# Side-chain replacements in a minibinder for a Syntrophobacter Cache domain

The target is a Cache, type 2 domain protein from Syntrophobacter, possibly just one domain of it.

Target sequence: MARRRRDAMDWVDRAISFYKSAGREIALAEYMNPRGQFVEDEMYVFVLDSAGTMLAHGVNEKFVGKDFINLKDSDDKPFIREIVDIANSQGSGWVQYRWYHPTSRKVVPKVVYFDKIDDMIFCSGVYEE

Starting binder: RKRLYLNDEDFLEIIKQMAKEYFDEYRSSGDSKKSKKFYSFIRQIFLIFFDDEELFEEFIRKQ

Folding the sequences together gives this model.
């Protein structure tokens, strides 16, 4: 595997550190900068609010402002609700679901680490196929 | 060098590929339960991205 689960944790931790230093507006914009420090190969950051609304997405900014809480993956897993529920109760965790791989163009397993700071849930993951 | 950012046409092509996998799997396996879950996933992603039910119905009809 080219990417490891530790990379997801590192990307979330870096995203949070940047948020704390630069503030909300600058951080969210940088996560969505296609030439920035939070988009590299298939790695990106996405940020949810505490209700499951997308605040930033490194692949496509058109997701911003959309409500994802009811989204289920191709195996019918309600992975956004799982992230939100765990983040709101425990702060951080892991979720595995099936998602589109942007370069291989196939739906494959993805493992996502998330960590909630303030009212924002910072997420990043690795594809394991 | 691979570009991660996707414009509307790039994302539509991705959805087309997922729809093709859905129809090919349905035709070969006959597993209606798995096919319905994959269809639902495609529909949810399409509507989150395009927010147009008529466009989705037109898109899926062409597949």
């Amino acid at each position: 595997m080219a990417r490891r689960r530790r990379d997801a944790m590192d990307w979330v931790d870096r995203a949070i550190s940047f948020y704390k230093s630069a503030g909300r507006e600058i951080a969210l914009a940088e996560y969505m900068n296609p030439r920035g420090q939070f988009v590299e190969d298939e790695m990106y950051v996405f940020v949810l609010d505490s209700a499951g609304t997308m605040l930033a997405h490194g692949v496509n900014e058109k997701f911003v402002g959309k409500d994802f809480i009811n989204l289920k993956d191709s195996d019918d897993k309600p992975f956004i609700r799982e992230i939100v529920d765990i983040a709101n109760s425990q702060g951080s965790g892991w979720v595995q679901y099936r998602w589109y791989h942007p370069t291989s163009r196939k739906v494959v397993p993805k493992v996502v680490y998330f960590d909630k700071i303030d009212d924002m849930i910072f997420c990043s993951g690795v594809y394991e196929e | 060098r691979k570009r991660l950012y996707l414009n509307d046409e790039d994302f539509l092509e991705i959805i087309k590929q997922m729809a093709k996998e859905y129809f090919d799997e349905y035709r070969s396996s006959g597993d209606s339960k798995k096919s319905k879950k994959f269809y639902s996933f495609i529909r949810q992603i399409f509507l989150i991205f395009f927010d147009d039910e008529e466009l989705f119905e037109e898109f899926i009809r062409k597949q």

All structures here are computed, and every statement about binding rests on a prediction of the interface rather than a measurement.

## Y5F and F41N

Binder Y5, in the N-terminal loop, only grazes target P34, V59 and E61, while F41 on helix 2 rests against target D73, S74 and W99. Replacing both is predicted to destabilize the complex, and the model can no longer place the binder reliably. Y5F removes just a hydroxyl, so the likelier cause is trading a broad aromatic ring for a small polar amide beside W99, though the two are not tested apart.

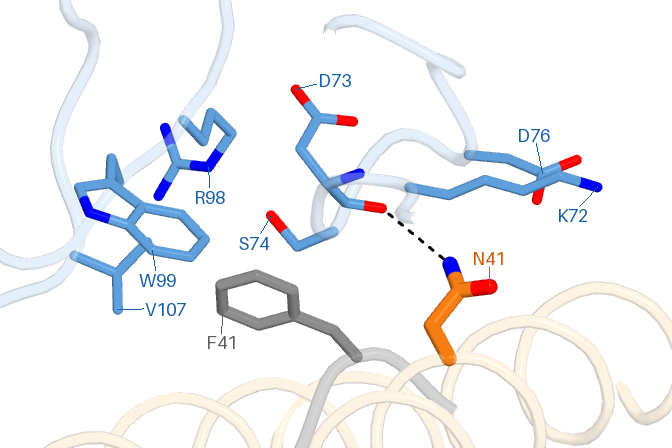
F41N near target D73, S74 and W99, with the old side chain in gray, the new one in orange and target residues in blue. Throughout, dashed lines are the polar contacts of just the one model drawn; only those that persist from model to model count as bonds in the text.

## K2H and L4R

Both replacements fall in the binder's N-terminal loop, where K2 has no lasting contact and L4 leans on target V39, V59 and P102. The prediction is about level with the parent, the best design so far, which stays in place.

The pose shifts: H2 brushes target R35, R4 finds no steady partner, and binder F49 leaves target F63. Meanwhile, binder L6 reaches target N60 and binder E21 hydrogen-bonds to the backbone of target V107. Gains and losses may simply cancel.

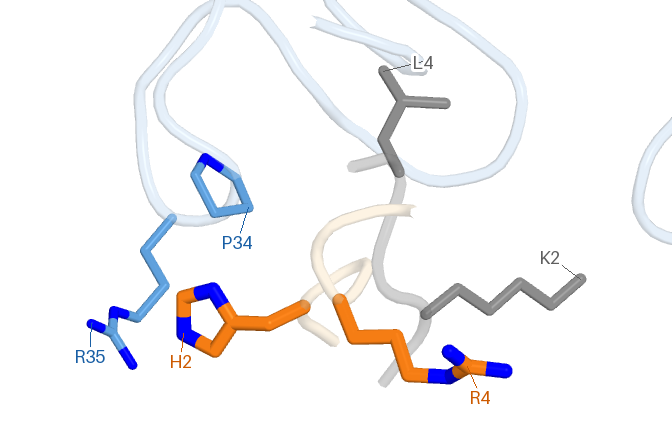
L4R and K2H with target P34 and R35, the old binder laid onto the new pose.

## I14Y and Q44E

On binder helix 1, I14 sits against target Y100. On helix 2, Q44 lies along target L71 and hydrogen-bonds to the backbone of K72. This variant comes out behind in the prediction, with no dependable pose. Tyrosine may be too bulky beside Y100, and glutamate cannot donate a hydrogen bond as glutamine can. Either could be responsible.

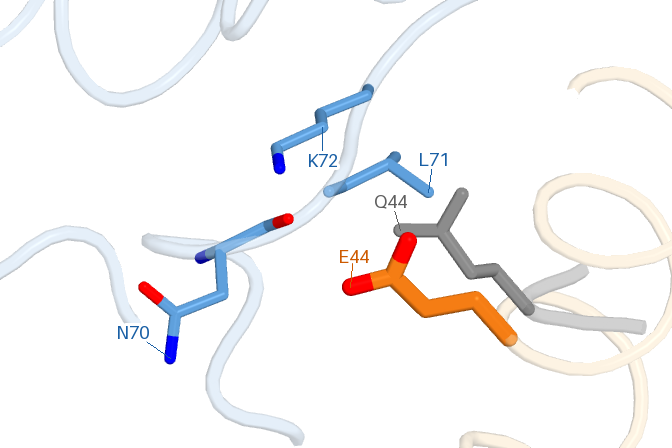
Q44E beside target N70, L71 and K72.

## Q44W

Here binder Q44, with its contact to target L71 and its bond to the K72 backbone, is replaced alone. The result is expected to be a weaker binder, and its placement becomes uncertain. A rigid indole probably cannot reproduce the fit and hydrogen bond of the slender glutamine.

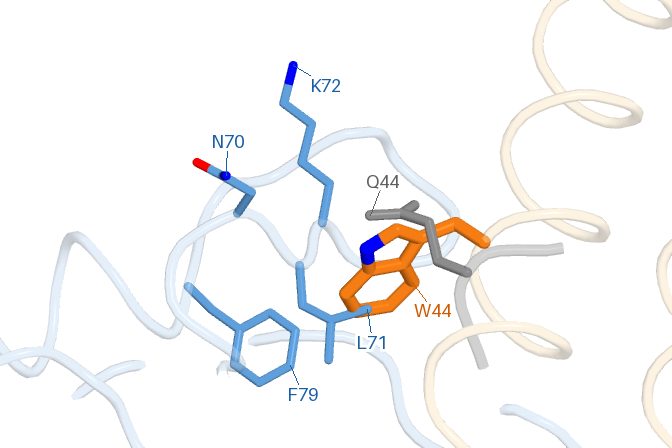
Q44W laid onto the parent's pose, with target N70, L71, K72 and F79.

## M18V and I45Y

Binder M18 on helix 1 touches target Y100, and I45 on helix 2 nestles against target L71 and W99. Together, the replacements are predicted to destabilize the complex, leaving no convincing bound arrangement. Valine has less reach than methionine and suits a helix less well, while tyrosine may crowd a hydrophobic spot that isoleucine already fills. Their separate effects are unknown.

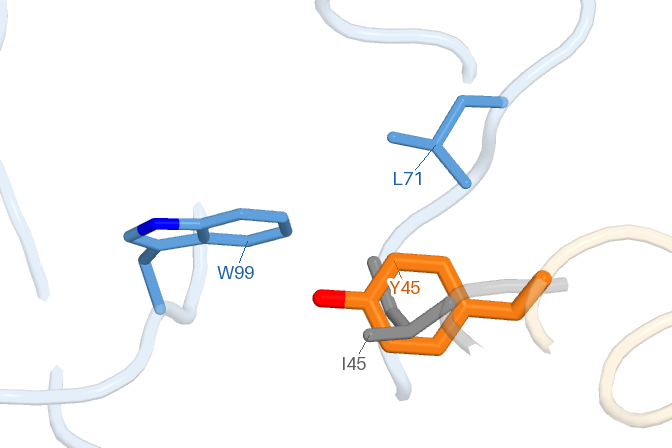
I45Y next to target L71 and W99.

## Y5W and Q17D

Binder Y5 skims target P34, V59 and E61, and Q17 on helix 1 only just reaches target R105. The variant comes out far ahead in the prediction and becomes the parent, carrying both replacements forward.

W5 makes no lasting contact, but D17 lies against target Y100 and R105, forming a hydrogen bond with the first and a salt bridge with the second. Binder E21 also gains a bond to the target's V107 backbone. A carboxylate suits a neighboring arginine and tyrosine hydroxyl, so better anchoring of helix 1 is plausible, but this pair cannot establish which replacement deserves the credit.

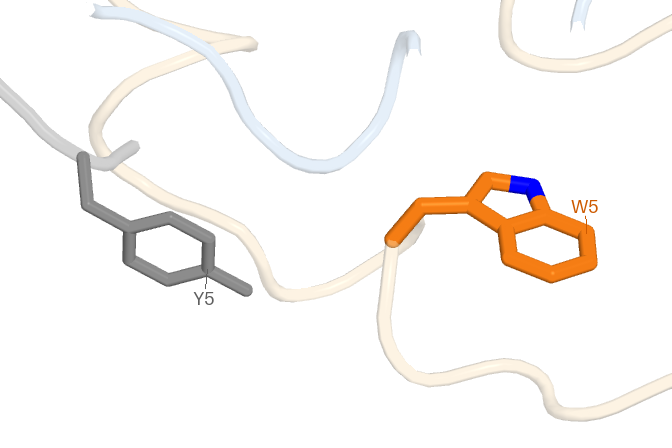
Y5W, with the old binder laid onto the new pose and no target residue close enough to draw.

## E21D and K37D

Binder E21 on helix 1 runs alongside target K106 and bonds to the V107 backbone. K37 on helix 2 lies against target D75 and D76. With aspartate at both positions, the design is expected to be a far weaker binder, and no reliable pose emerges. The shorter D21 may fall short of the backbone, while D37 would bring negative charge to an already acidic loop. The variant is dropped.

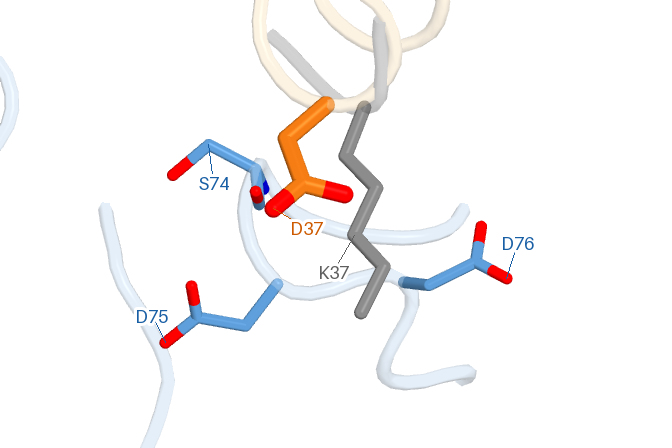
K37D laid onto the parent's pose, with target S74, D75 and D76.

## F11V

Binder F11, on helix 1, rests against target F63. Putting valine there leaves the prediction essentially unchanged, and the parent is kept. V11 touches target K62 instead, which suggests that contact between the two aromatic rings is dispensable.

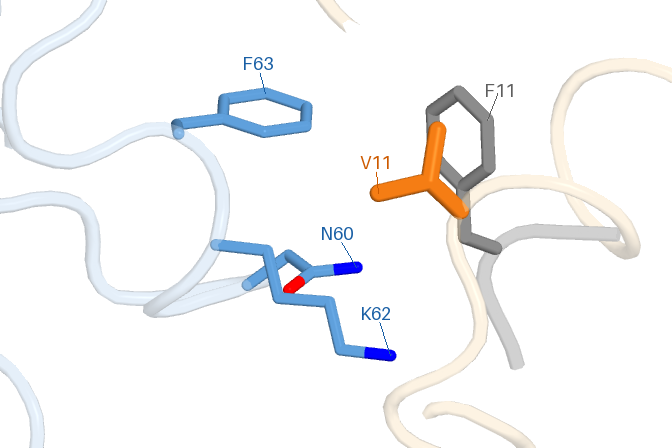
F11V near target N60, K62 and F63.

## F49A

In the parent, binder F49 on helix 2 leans against target K62. Cutting it back to alanine is predicted to stabilize the complex, and this variant becomes the parent.

The backbone of A49 now hydrogen-bonds to target K66. The ring may have been holding this part of the helix away from the target, with a small, helix-friendly residue letting it settle. Because the replacement is made alone, the gain can be assigned to it.

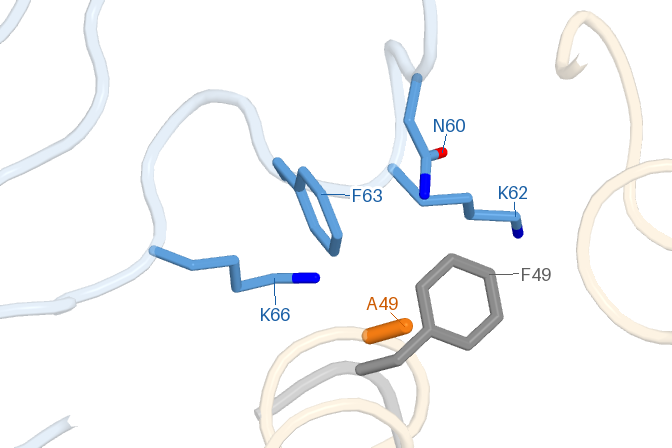
F49A with target N60, K62, F63 and K66.

## F11I

Binder F11 now contacts both N60 and F63 of the target. With isoleucine in its place, the design comes out neither ahead nor behind in the prediction, so F11 stays.

I11 keeps both partners. Binder D8 loses its salt bridge to target K62, while the N-terminal loop picks up contacts with target D41 and P102. As with valine, a smaller hydrophobic side chain seems sufficient.

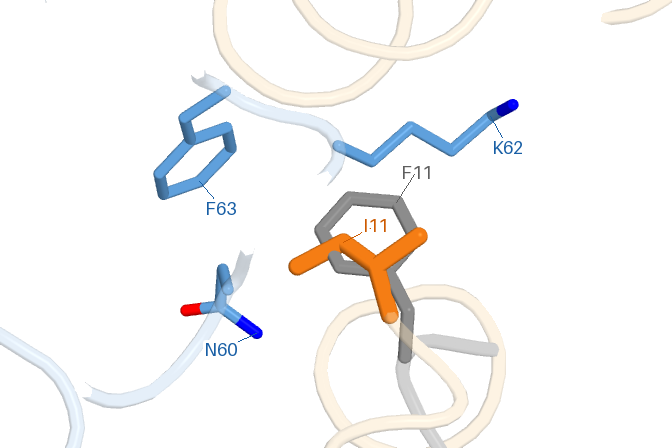
F11I beside target N60, K62 and F63.

## R3F and K37A

Binder R3, in the N-terminal loop, has no regular partner, whereas K37 meets target D75 and D76. Predicted stability hardly moves when both are replaced, and neither change is kept.

F3 stays unengaged, and A37 still touches D75. A positive charge at 37 therefore looks optional. The earlier loss with E21D and K37D more likely reflects the added negative charge, the shortening at 21, or both.

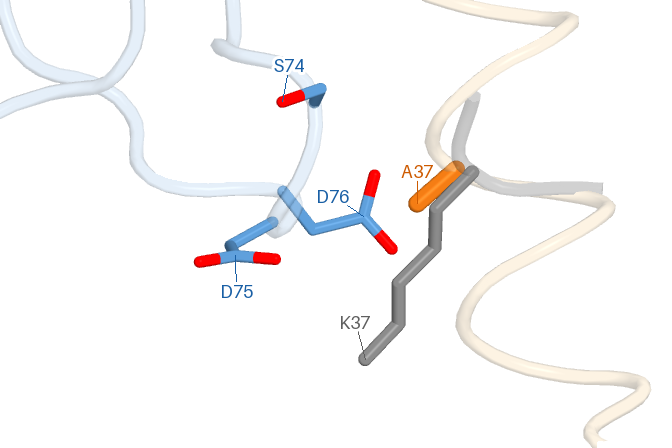
K37A near target S74, D75 and D76.

## L6N and I45L

Binder L6 makes glancing contact with target V59 from the N-terminal loop, and I45 sits among target F63, L71 and W99. The variant is expected to bind about as well as the parent, which is retained.

N6 brushes target E61. L45 loses F63 but holds L71 and W99, probably because leucine offers much the same hydrophobic volume as isoleucine.

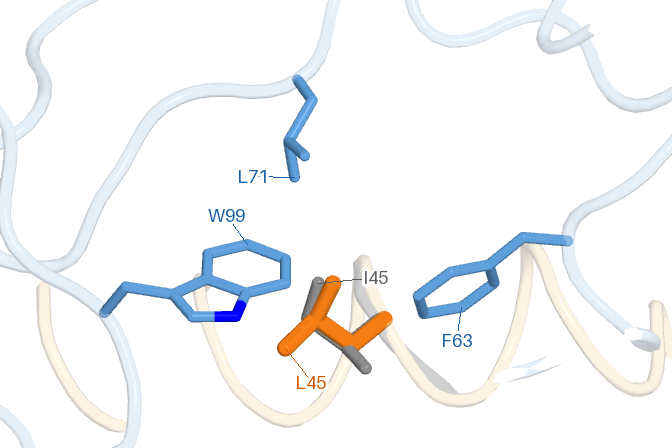
I45L with target F63, L71 and W99.

## E21Y and I48L

Binder E21 contacts target K106 and bonds to the V107 backbone, while I48 on helix 2 fits against target F63, K66, F68 and L71. This pair falls far behind in the prediction and is discarded.

L48 retains F63, F68 and L71 and makes a backbone hydrogen bond to K66. Y21, however, gives up both partners and merely grazes target R98. The salt bridge from binder E25 to target K106 disappears too, as does the contact of binder F41 with target L71. The damage points mostly to position 21, although I48L may contribute.

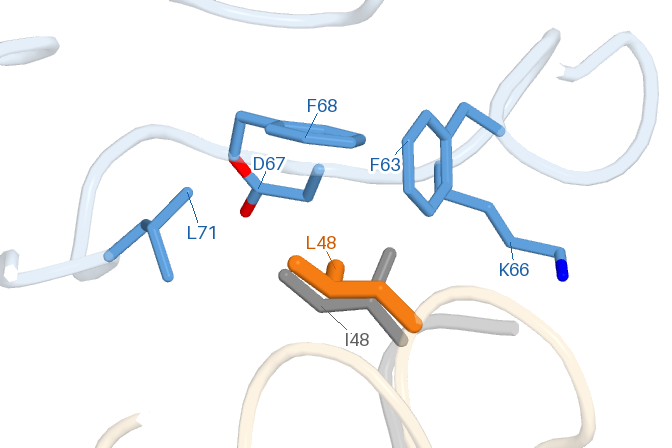
I48L among target F63, K66, D67, F68 and L71.

## I45L

Binder I45, which touches target F63, L71 and W99, now becomes leucine with no accompanying change. The prediction is effectively a tie, so the parent keeps isoleucine. L45 reaches the same target residues, supporting the idea that this spot accepts either branching pattern at this size.

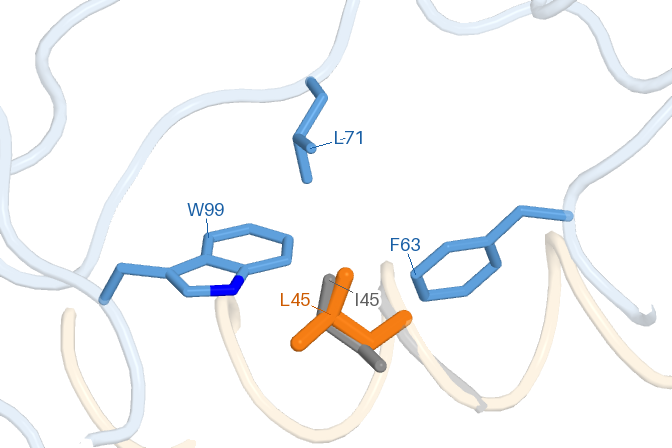
I45L against target F63, L71 and W99.

## D17Q and E25Q

On binder helix 1, D17 hydrogen-bonds to target Y100 and pairs with R105, and E25 forms a salt bridge with target K106. Turning both into glutamine has little effect on the predicted stability of the complex, and the parent stands.

Q17 still lies against Y100 and R105 without those polar bonds, Q25 scarcely reaches K106, and binder M18 gains contact with Y100. Neither salt bridge appears essential in this design. Since Q17 is the starting residue, this also cautions against crediting the large predicted gain from Y5W and Q17D to the D17 charge alone. The contacts do not fully explain that gain.

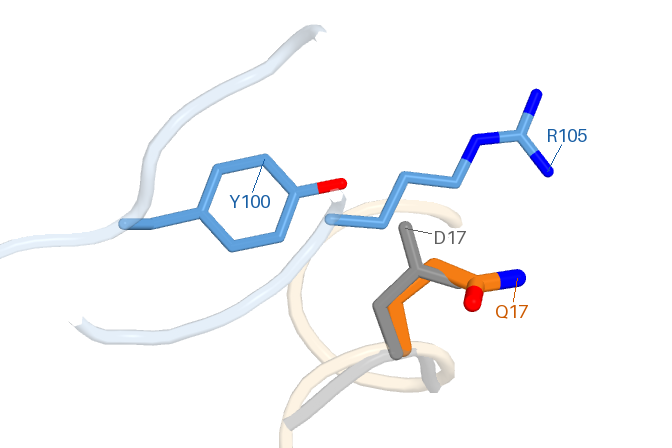
D17Q beside target Y100 and R105.

## F11W and A49F

Binder F11 touches target N60 and F63, and A49 bonds through its backbone to target K66. Enlarging both is predicted to destabilize the complex greatly, so neither replacement is kept.

W11 and F49 both press on N60 and F63, with F49 also reaching K62, and the bond from position 49 to K66 is gone. Binder I45 loses target F63, I48 loses target L71, and E25 loses its bridge to target K106. Two large rings competing for one patch probably disturb the seating of the helices. That agrees with the predicted benefit of F49A, though the share due to W11 is unknown.

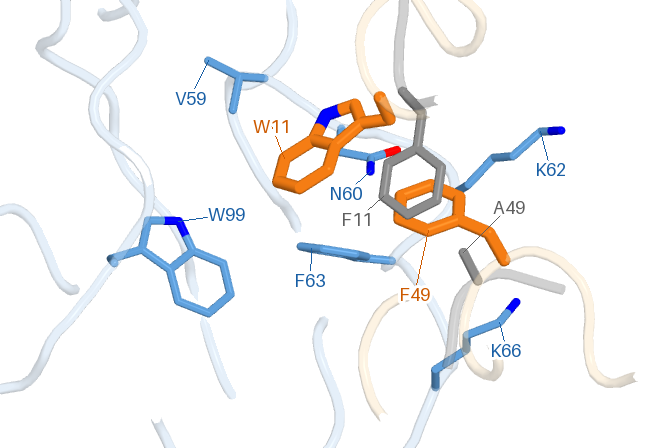
F11W and A49F with target V59, N60, K62, F63, K66 and W99.

## K2R

Binder K2, in the N-terminal loop, has no persistent contact with the target. Arginine leaves the expected binding much as it was, and the parent is kept. R2 finds no partner either, as one might expect from a charge-preserving swap away from the interface.

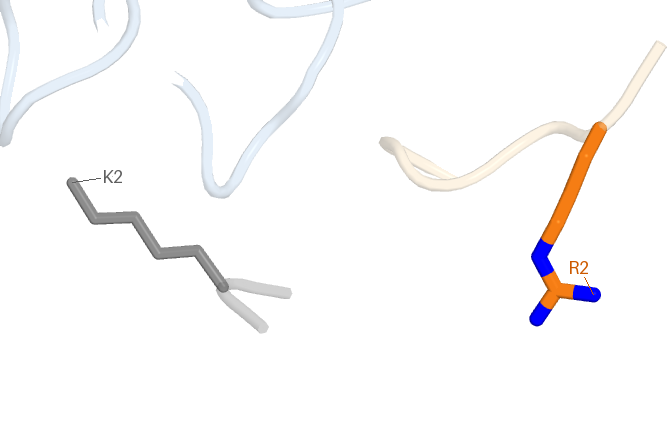
K2R, with the old binder laid onto the new pose and no target residue near enough to draw.

## The best design and what the target wants

The best design carries Y5W, Q17D and F49A. It comes out far ahead of the start in the prediction, with a confidently modelled interface.

Its sequence: RKRLWLNDEDFLEIIKDMAKEYFDEYRSSGDSKKSKKFYSFIRQIFLIAFDDEELFEEFIRKQ

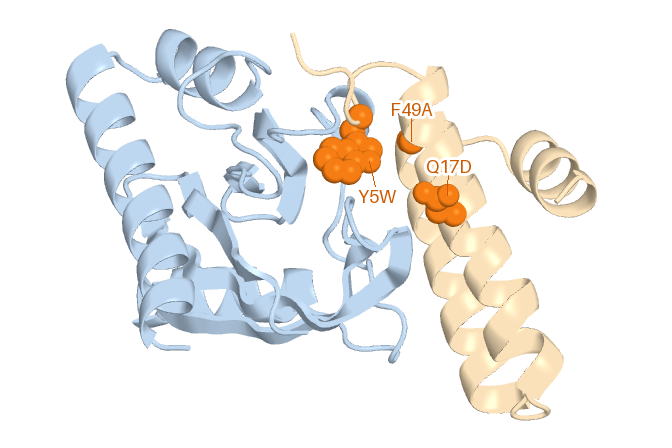
The whole final complex, with the target in pale blue, the binder in pale orange and side chains that differ from the start as orange spheres.

The predictions favor a hydrophobic face on binder helix 2, with F38, F41, I45 and I48 covering target F63, F68, L71, W99 and V107. They favor keeping the ring at 41, isoleucine or leucine at 45, and glutamine at 44 to bond with the target's K72 backbone. Position 49 does better small, with alanine's backbone reaching target K66.

On binder helix 1, the favored arrangement places I14 against target Y100, M18 against V107, and glutamate at 21 within reach of the V107 backbone. Both variants that replace E21 fall far behind, though each carries a second change. D17 and E25 complement target R105 and K106, but glutamines there do about as well. Position 11 accepts valine, isoleucine or phenylalanine, and the N-terminal loop tolerates varied side chains.

The clearest things to avoid, according to the predictions, are tryptophan at binder position 44 and phenylalanine at 49, especially alongside tryptophan at 11. Paired replacements also argue, less firmly, against tyrosine at 14 or 45, asparagine at 41, glutamate at 44, and an acid at 37 facing the target's D75 and D76.